The target is a DUF2442 domain-containing protein from Mucilaginibacter sp.

Target sequence: MIIIKSVSFENNNIIVQMSNGKIIETPINYYPNLSKGTKTQMDNYEIKGGGRWIHWEELDEDLSAEGFLSMEKTRH

Starting antibody Fv, numbered sequentially along each chain: VH: EVQLQQSGPELVKPGASVKVSCKASGYSTTNRIIYWVKQSHGKSLEWIGYIDRLIDITSYNQKFKGKATLTVDKSSSTAFMHLNSLTSEDSAVYYCARFRYAGGELRGYWGQGTSVTVSS VL: DIVLTQSPASLAVSLGQRATISCKASQSLDLDGWGALNWYQQKPGQPPKLLIYAADERASAIPARFSGSGSGTDFTLNIHPVQEEDAATYYCQQTRDFSLTFGGGTKLEIK

This is the structural model for those sequences.
Amino acid sequence: MIIIKSVSFENNNIIVQMSNGKIIETPINYYPNLSKGTKTQMDNYEIKGGGRWIHWEELDEDLSAEGFLSMEKTRH
Amino acid sequence: EVQLQQSGPELVKPGASVKVSCKASGYSTTNRIIYWVKQSHGKSLEWIGYIDRLIDITSYNQKFKGKATLTVDKSSSTAFMHLNSLTSEDSAVYYCARFRYAGGELRGYWGQGTSVTVSS
Amino acid sequence: DIVLTQSPASLAVSLGQRATISCKASQSLDLDGWGALNWYQQKPGQPPKLLIYAADERASAIPARFSGSGSGTDFTLNIHPVQEEDAATYYCQQTRDFSLTFGGGTKLEIK
């Protein structure tokens, strides 16, 4: 299974490192709850479920590995 | 909390098609993946595929490619599963499901199931 | 595909006792330090209900009498003390890859 290894934020994008070596870069504004947050809030996340889920408790946002893989497909 | 409401039972003839709906209450950019699952009478569960309901991207279990087509109507927040060329092997209860991680815990949300009966 | 074998196929347990259900995988389900296995409860006419995820973590609102354990290829669901409402069929599911295979199920009856 392809899972989430880490995330970071640059130039109004989420940068997601996947377990297959892919890096997925998508605009933060695709995720309204996330884009409302401060940098400190966005940096305060947890990777859960063995890398299948990433969760921001303060921002009430939860995203899945499947969701990020879907975004990668739309880039092409 | 978000709930999933599926369309009612279907009784159809072999060779026909059926379209099962799964409507999510509320609008949210989170939990956008809808999973579809088949359960034949007295048997275990089989996942069919999933759809990202915001961008219409799908992934299918290879067994169901060509049999099932997953779509979404964004204006109504309704996901659909279309089954074609029905045979008696397609008679089953079909579920839609989604999952949300919140408050440190994972929760699953399932539709009530849609019975599809293919009779000759 | 990863094959999951559940045992026993059925069991009957007295009220208040322990039920133990086994799930064995054809391949390791270890995923980055996690056991990629879920447990579901299903009662007749109802959708499945998620009990356990990541091998040993209880889903939201699941009572502590349900517990999961195991790693690698061997996993166990324990129910103790068993209550009348626990009469159901239990399924394991691997989440190690996208085939998301389910076990064949274990029917639990209360004596």

All structures and outcomes here come from computational predictions assessed at the binding interface, and none has been measured.

The first step combines heavy Asn31Asp/Tyr101Ser with light Arg96Lys/Asp97Glu, and it ranks lower than the starting design. Heavy Tyr101, in CDR-H3, originally lies against the target's Lys48 and His55 and makes backbone hydrogen bonds to His55 and Asp62. Light Arg96 has a backbone hydrogen bond to the target's Met1, while the other two positions only graze the surface. The variant cannot be placed reliably on the target. Losing the aromatic ring is a plausible cause, but the replacements cannot be judged separately.

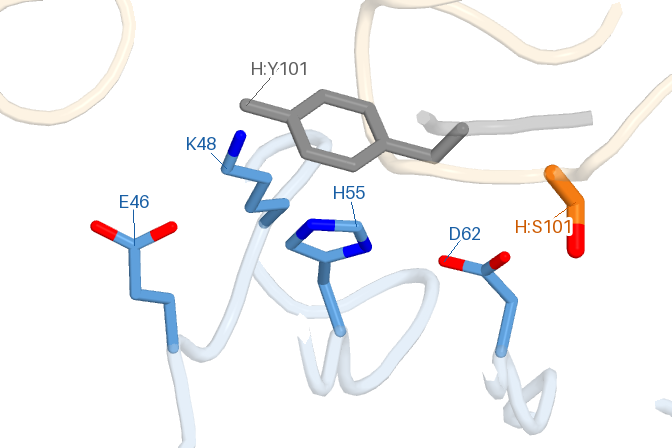
Heavy Tyr101Ser near the target's Lys48, His55 and Asp62, with the old side chain in gray, the new one in orange and target residues in blue. The close-ups each come from a single predicted structure, whose polar contacts are dashed; some don't hold up in repeat predictions, and the text doesn't count them.

Heavy Gly104Ser, again made on the starting design, leaves the ranking about where it was. The glycine just brushes the target's Glu57, whereas the serine makes a backbone hydrogen bond to Lys48. Next door, heavy Gly103 switches its backbone bond from the target's Glu57 to His55. The loop seems to rearrange for no net benefit, and the glycine stays.

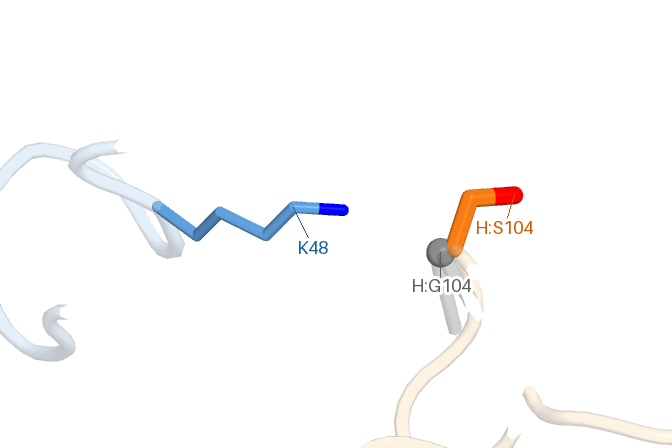
Heavy Gly104Ser beside the target's Lys48.

Heavy Tyr101Trp ranks higher and becomes the current lead. Tryptophan keeps the contacts with the target's Lys48 and His55 and now also rests against Asp62, retaining the backbone hydrogen bond to Asp62 but not the one to His55. Elsewhere, light Leu31 and Phe98 reach the target's Arg52, and heavy Thr30 leaves Glu61. The larger ring probably covers more of this strand surface, where a lysine's hydrocarbon stem and a histidine ring both make good partners for an aromatic.

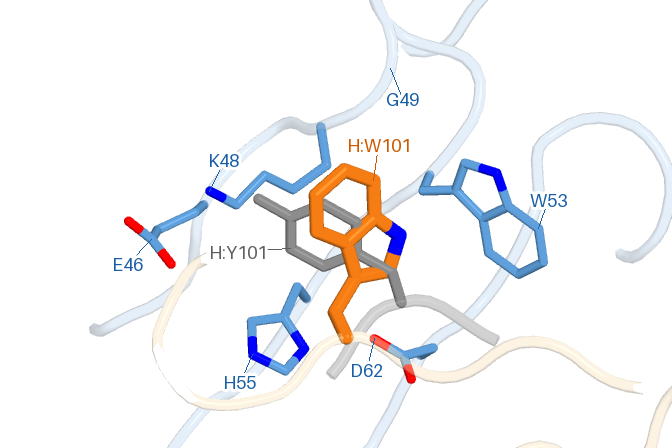
Heavy Tyr101Trp among the target's Lys48, Trp53, His55 and Asp62.

Heavy Arg32Gly/Ile33Gly/Trp101Leu with light Thr95Ser ranks far lower than the current lead, and is dropped. In the lead, heavy Arg32 hydrogen-bonds to the backbone of the target's Tyr30, heavy Ile33 skims Ser64, and light Thr95 has a backbone bond to Arg52. The variant yields no trustworthy model of the complex. It gives up the broad tryptophan ring and puts adjacent glycines into CDR-H1, which may loosen that loop, and either could contribute.

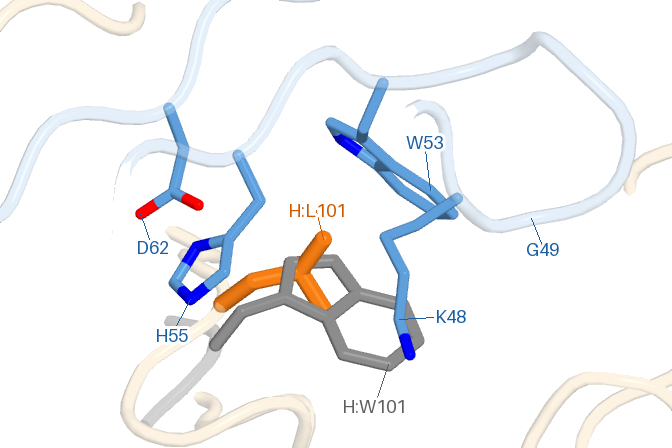
Heavy Trp101Leu with the target's Lys48, Trp53, His55 and Asp62.

With heavy Thr30Ser/Ser59Arg, the ranking hardly moves. Serine sits against the target's Asp60 just as threonine does, and heavy Arg59 reaches Ser70 with a hydrogen bond where the old serine had no lasting contact. A bond from a long, flexible side chain may do little more than replace one to water. Neither replacement is kept.

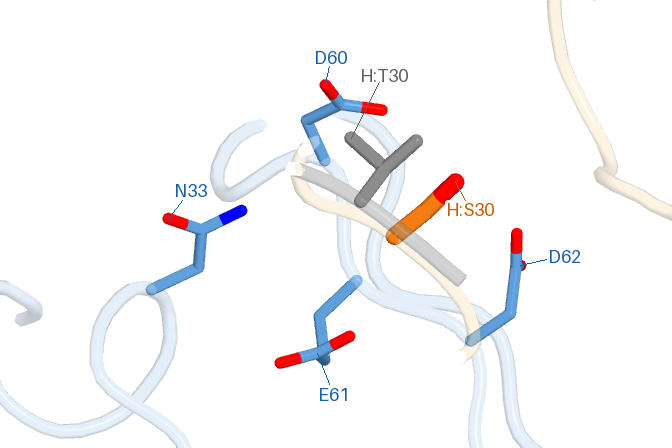
Heavy Thr30Ser near the target's Asn33, Asp60, Glu61 and Asp62.

Heavy Ile57Val also ranks level with the current lead. In CDR-H2, the isoleucine touches Ser70 and Met71 on a target helix, and the shorter valine keeps only Ser70. Meanwhile heavy Arg32 picks up the target's Tyr31, and light Thr95 settles against Arg52. The extra carbon appears dispensable here, but removing it brings no advantage, so the lead is unchanged.

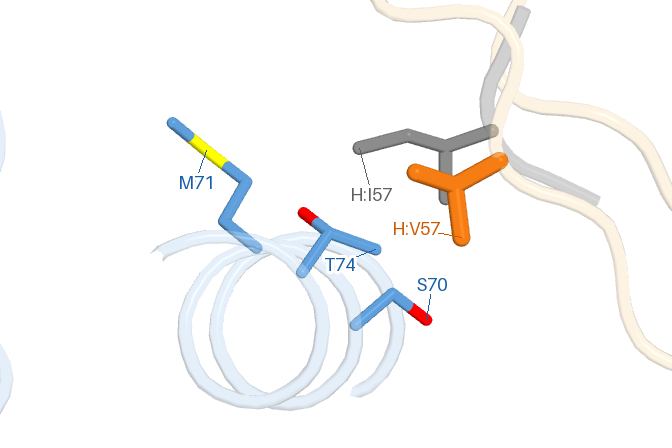
Heavy Ile57Val facing the target's Ser70, Met71 and Thr74.

Light Trp34Tyr is favored by the calculation and joins heavy Trp101 in the current lead. Both rings lie over the target's Gly49 and Gly50, a loop whose lack of side chains leaves the backbone open to a flat partner. The only new contact is elsewhere, a salt bridge from heavy Arg32 to the target's Asp60. Tyrosine may let the antibody seat a little differently, though the local contacts do not explain its advantage.

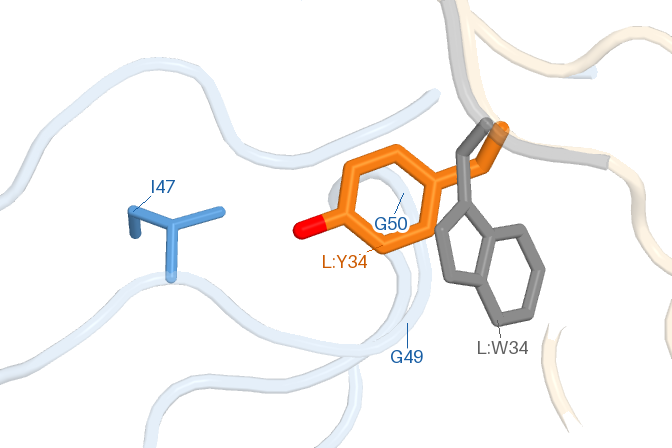
Light Trp34Tyr over the target's Gly49 and Gly50.

Light Asp32Asn makes no real difference to the ranking and is not adopted. The neutral amide keeps the contact with the target's Ile3 but gives up the salt bridge to Lys5. Light Asp97 gains a backbone bond to the target's Arg52, while light Phe98 loses touch with that arginine and heavy Arg32 loses its bridge to Asp62. The Lys5 charge pair therefore looks optional in this setting.

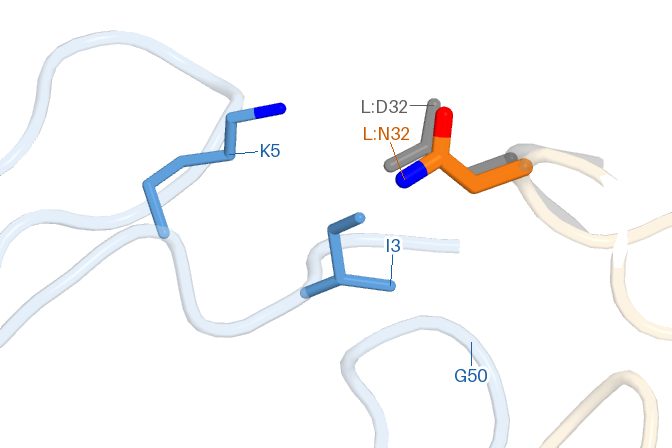
Light Asp32Asn beside the target's Ile3 and Lys5.

Heavy Gly104Pro ranks lower, so the current lead keeps its glycine. Both residues make only glancing contact with the target's Lys48, which leaves the drop unexplained by contacts. Proline restricts the backbone and removes its amide hydrogen, and that may suit this CDR-H3 turn less well than glycine or the serine tolerated earlier.

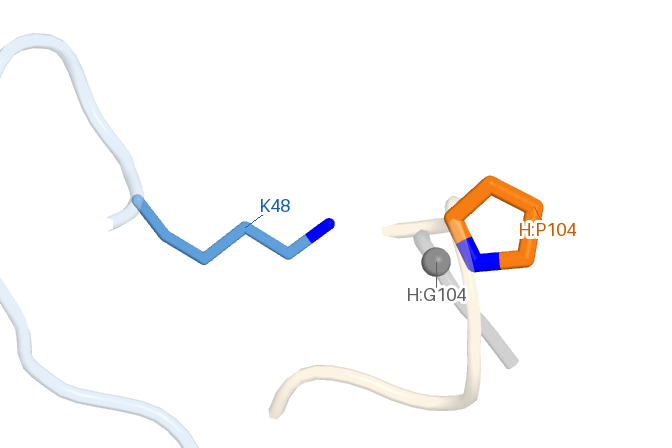
Heavy Gly104Pro next to the target's Lys48.

The calculation disfavors light Tyr34His, and tyrosine stays. Histidine still touches the target's Gly50 but no longer Gly49. Heavy Arg32 also shifts, abandoning the target's Asp60 and Asp62 for Tyr30 and Tyr31, while heavy Thr30 bonds to the Asp60 backbone. The smaller, more polar ring probably covers the glycine loop less well than either tyrosine or tryptophan.

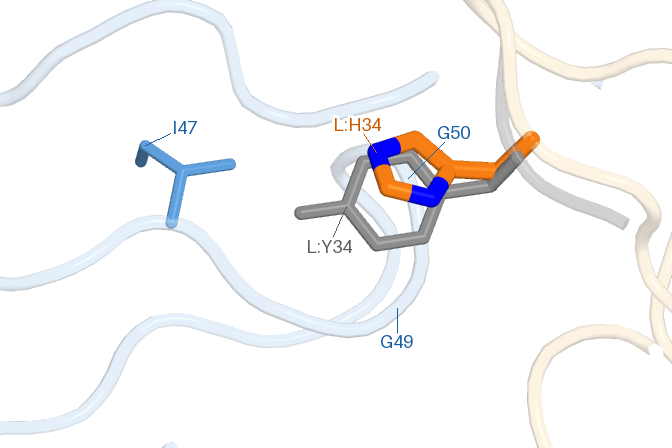
Light Tyr34His at the target's Gly49 and Gly50.

Heavy Ile57Val/Gly104Ser ranks below the current lead and is set aside, although each replacement was neutral alone on an earlier design. Valine touches the target's Ser70 and Met71, and serine only brushes Lys48, without its earlier hydrogen bond. Heavy Leu54 loses the target's Tyr31, and heavy Arg32 loses its bridge to Asp62. These indirect losses may matter, but the edited sites offer no clear explanation. Neutral replacements need not stay neutral when combined on a new background.

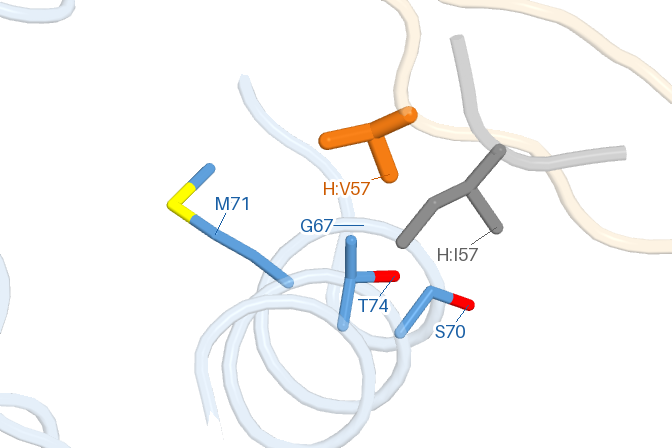
Heavy Ile57Val near the target's Gly67, Ser70, Met71 and Thr74.

Heavy Arg100Lys/Gly103Lys comes out about even with the current lead and is not carried forward. Lysine at heavy 100 preserves the salt bridge to the target's Asp60, and lysine at heavy 103 preserves the backbone bond to Glu57. Heavy Arg32 trades its bonds to the target's Asp60 and Asp62 for a contact with Leu63. Either positive side chain seems able to serve at position 100, and the Arg32 bridges do not look essential.

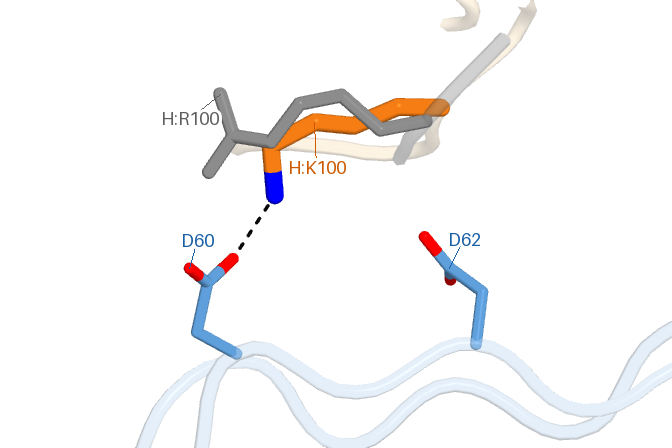
Heavy Arg100Lys with the target's Asp60 and Asp62.

Heavy Thr29Asn/Asp52Tyr/Ile55Val/Ile57Val ranks higher, and the whole set passes into the current lead. Heavy Asp52 only skimmed the target's Gly67, whereas tyrosine lies along the helix across Gly67, Ser70 and Met71. Heavy Val55 meets the target's Ser70 and Thr74 as well as Met71, heavy Val57 stays on Ser70, and heavy Asn29 gives up faint contacts with Asn33 and Asp60.

Around them, heavy Ile33 and Tyr35 engage the target's Glu66 and heavy Leu54 reaches Met71, while heavy Arg32 releases Asp60 and Asp62. A ring filling the space over the helix glycine, with smaller neighbors making room, is an appealing reading, but this step cannot credit any single replacement.

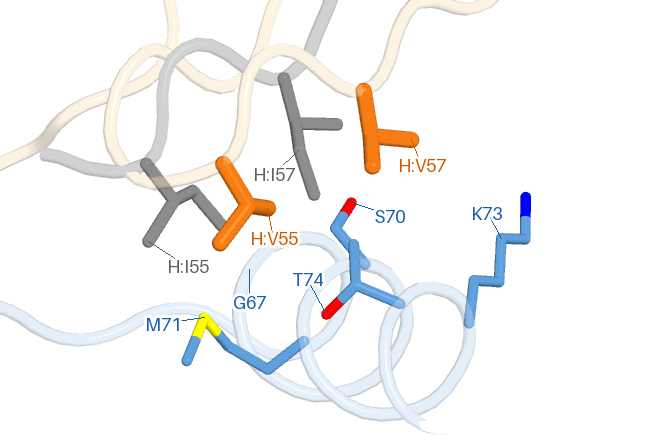
Heavy Ile55Val/Ile57Val along the target's Gly67, Ser70, Met71, Lys73 and Thr74.

Heavy Tyr52Leu is disfavored by the calculation, so the tyrosine remains. Leucine touches the target's Glu66 and Gly67 but falls short of Ser70 and Met71. Heavy Ile33 and Tyr35 both lose their hold on Glu66, and heavy Val55 comes away from Ser70. This isolates position 52 and suggests that hydrophobicity alone is not enough: the length and flat face of tyrosine seem to help the neighboring residues seat on the helix.

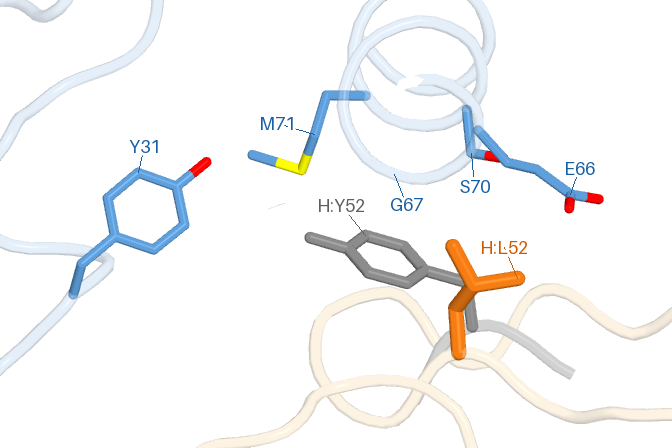
Heavy Tyr52Leu near the target's Glu66, Gly67, Ser70 and Met71.

Heavy Tyr50Gly/Phe99Arg with light Asp32Asn/Tyr34Glu falls far below the current lead and is discarded. New polar contacts do form: heavy Arg99 pairs with the target's Glu66 while touching Trp53, light Glu34 pairs with Arg52 and bonds to the Gly49 and Gly50 backbone, and light Asn32 leaves Ile3 and Lys5 for Gly50. However, heavy Arg99 also sits close to the like-charged Arg52 of the target, heavy Gly50 has no hold on Glu66, and the backbone bonds from heavy Gly103 and light Asp97 disappear. Repulsion, the cost of stripping water from charges and the loss of aromatic rings could all contribute.

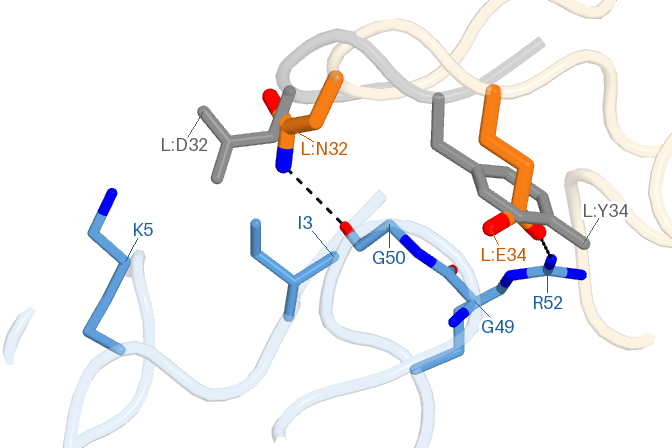
Light Tyr34Glu/Asp32Asn near the target's Ile3, Lys5, Gly49, Gly50 and Arg52.

Heavy Ile33Leu/Ala102Arg ranks higher and becomes the current lead. Leucine keeps the isoleucine's contact with the target's Glu66. Heavy Ala102 only grazed the target's His55 and Glu57, but arginine hydrogen-bonds to the Glu57 backbone and lies against Asp60, forming a salt bridge with it. A long, positive side chain suits this acidic patch and is the likelier source of the gain, though neither replacement is tried alone.

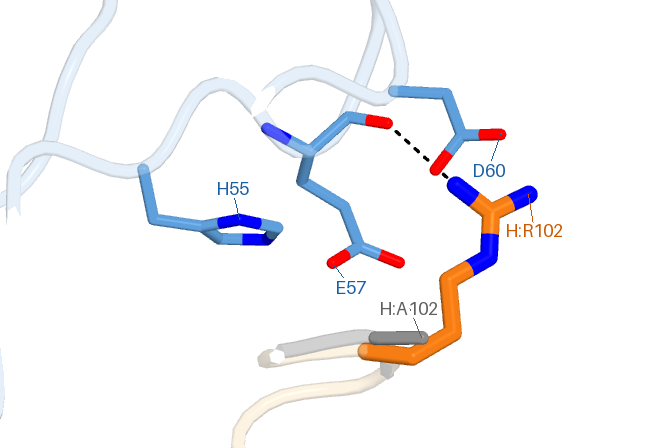
Heavy Ala102Arg with the target's His55, Glu57 and Asp60.

Light Tyr34Thr ranks lower and is not kept. Like histidine, threonine reaches the target's Gly50 but loses Gly49. Light Asp97 also drops its backbone bond to the target's Arg52, and light Phe98 leaves Ala65. The result supports the idea that this loop needs a ring broad enough to span both glycines.

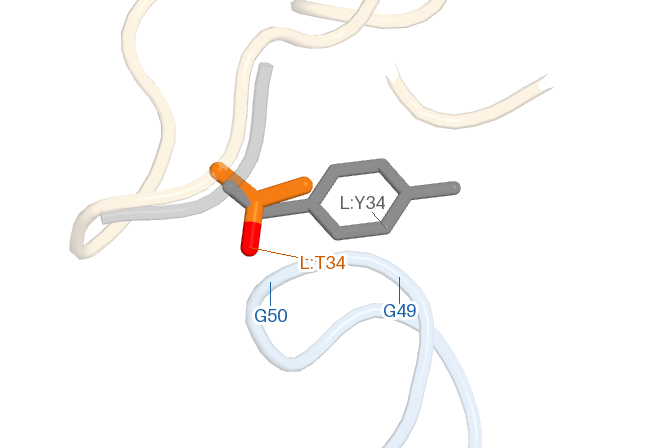
Light Tyr34Thr beside the target's Gly49 and Gly50.

Heavy Thr58Ala leaves the ranking essentially unchanged. Neither residue makes a persistent contact with the target, so the side chain seems to matter little to the interface, and the current lead keeps its threonine.

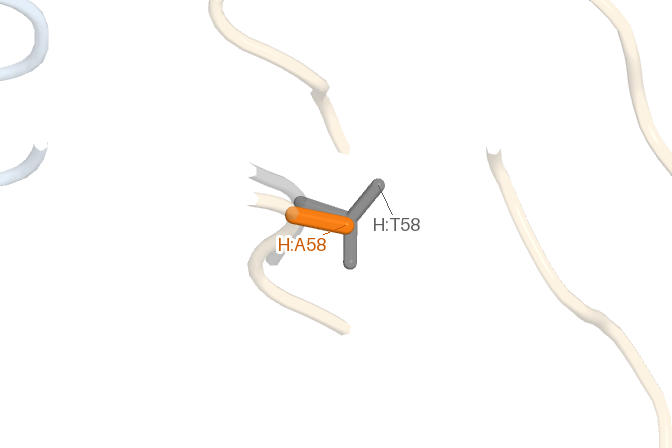
Heavy Thr58Ala, with no target residue close enough to be drawn.

The best design overall carries heavy Thr29Asn/Ile33Leu/Asp52Tyr/Ile55Val/Ile57Val/Tyr101Trp/Ala102Arg and light Trp34Tyr. It ranks far higher than the starting design, and its interface is predicted with confidence.

Final sequence: VH: EVQLQQSGPELVKPGASVKVSCKASGYSNTNRLIYWVKQSHGKSLEWIGYIYRLVDVTSYNQKFKGKATLTVDKSSSTAFMHLNSLTSEDSAVYYCARFRWRGGELRGYWGQGTSVTVSS VL: DIVLTQSPASLAVSLGQRATISCKASQSLDLDGYGALNWYQQKPGQPPKLLIYAADERASAIPARFSGSGSGTDFTLNIHPVQEEDAATYYCQQTRDFSLTFGGGTKLEIK

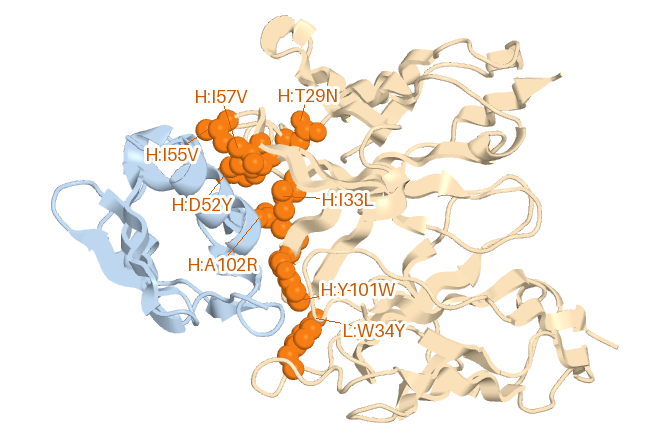
The whole final complex, with the target in pale blue, the binder in pale orange and the side chains that differ from the start as orange spheres.

Against this target, the predictions favor well-matched aromatic rings. Heavy 101 does best with tryptophan, spread over the target's Lys48, Gly49, Trp53, His55 and Asp62. Light 34 does best with tyrosine across the target's Gly49 and Gly50, ahead of the larger tryptophan, while histidine and threonine fall short. Heavy 52 favors tyrosine over leucine along the target's Gly67, Ser70 and Met71, with valines at heavy 55 and 57 alongside. In the final model, heavy Leu33, Tyr35 and Tyr50 and light Phe98 surround the target's Glu66, though none is tested alone.

Positive charge appears best placed at the target's acidic patch around Glu57 and Asp60, with arginine or lysine at heavy 100 and arginine at heavy 102. The predictions argue against shrinking the key rings at heavy 52, heavy 101 and light 34, and against proline at heavy 104. More tentatively, they disfavor putting glycines into CDR-H1 or a positive charge near the target's Arg52. Extra hydrogen bonds and salt bridges do not by themselves raise the ranking, particularly when aromatic contacts are given up to make them.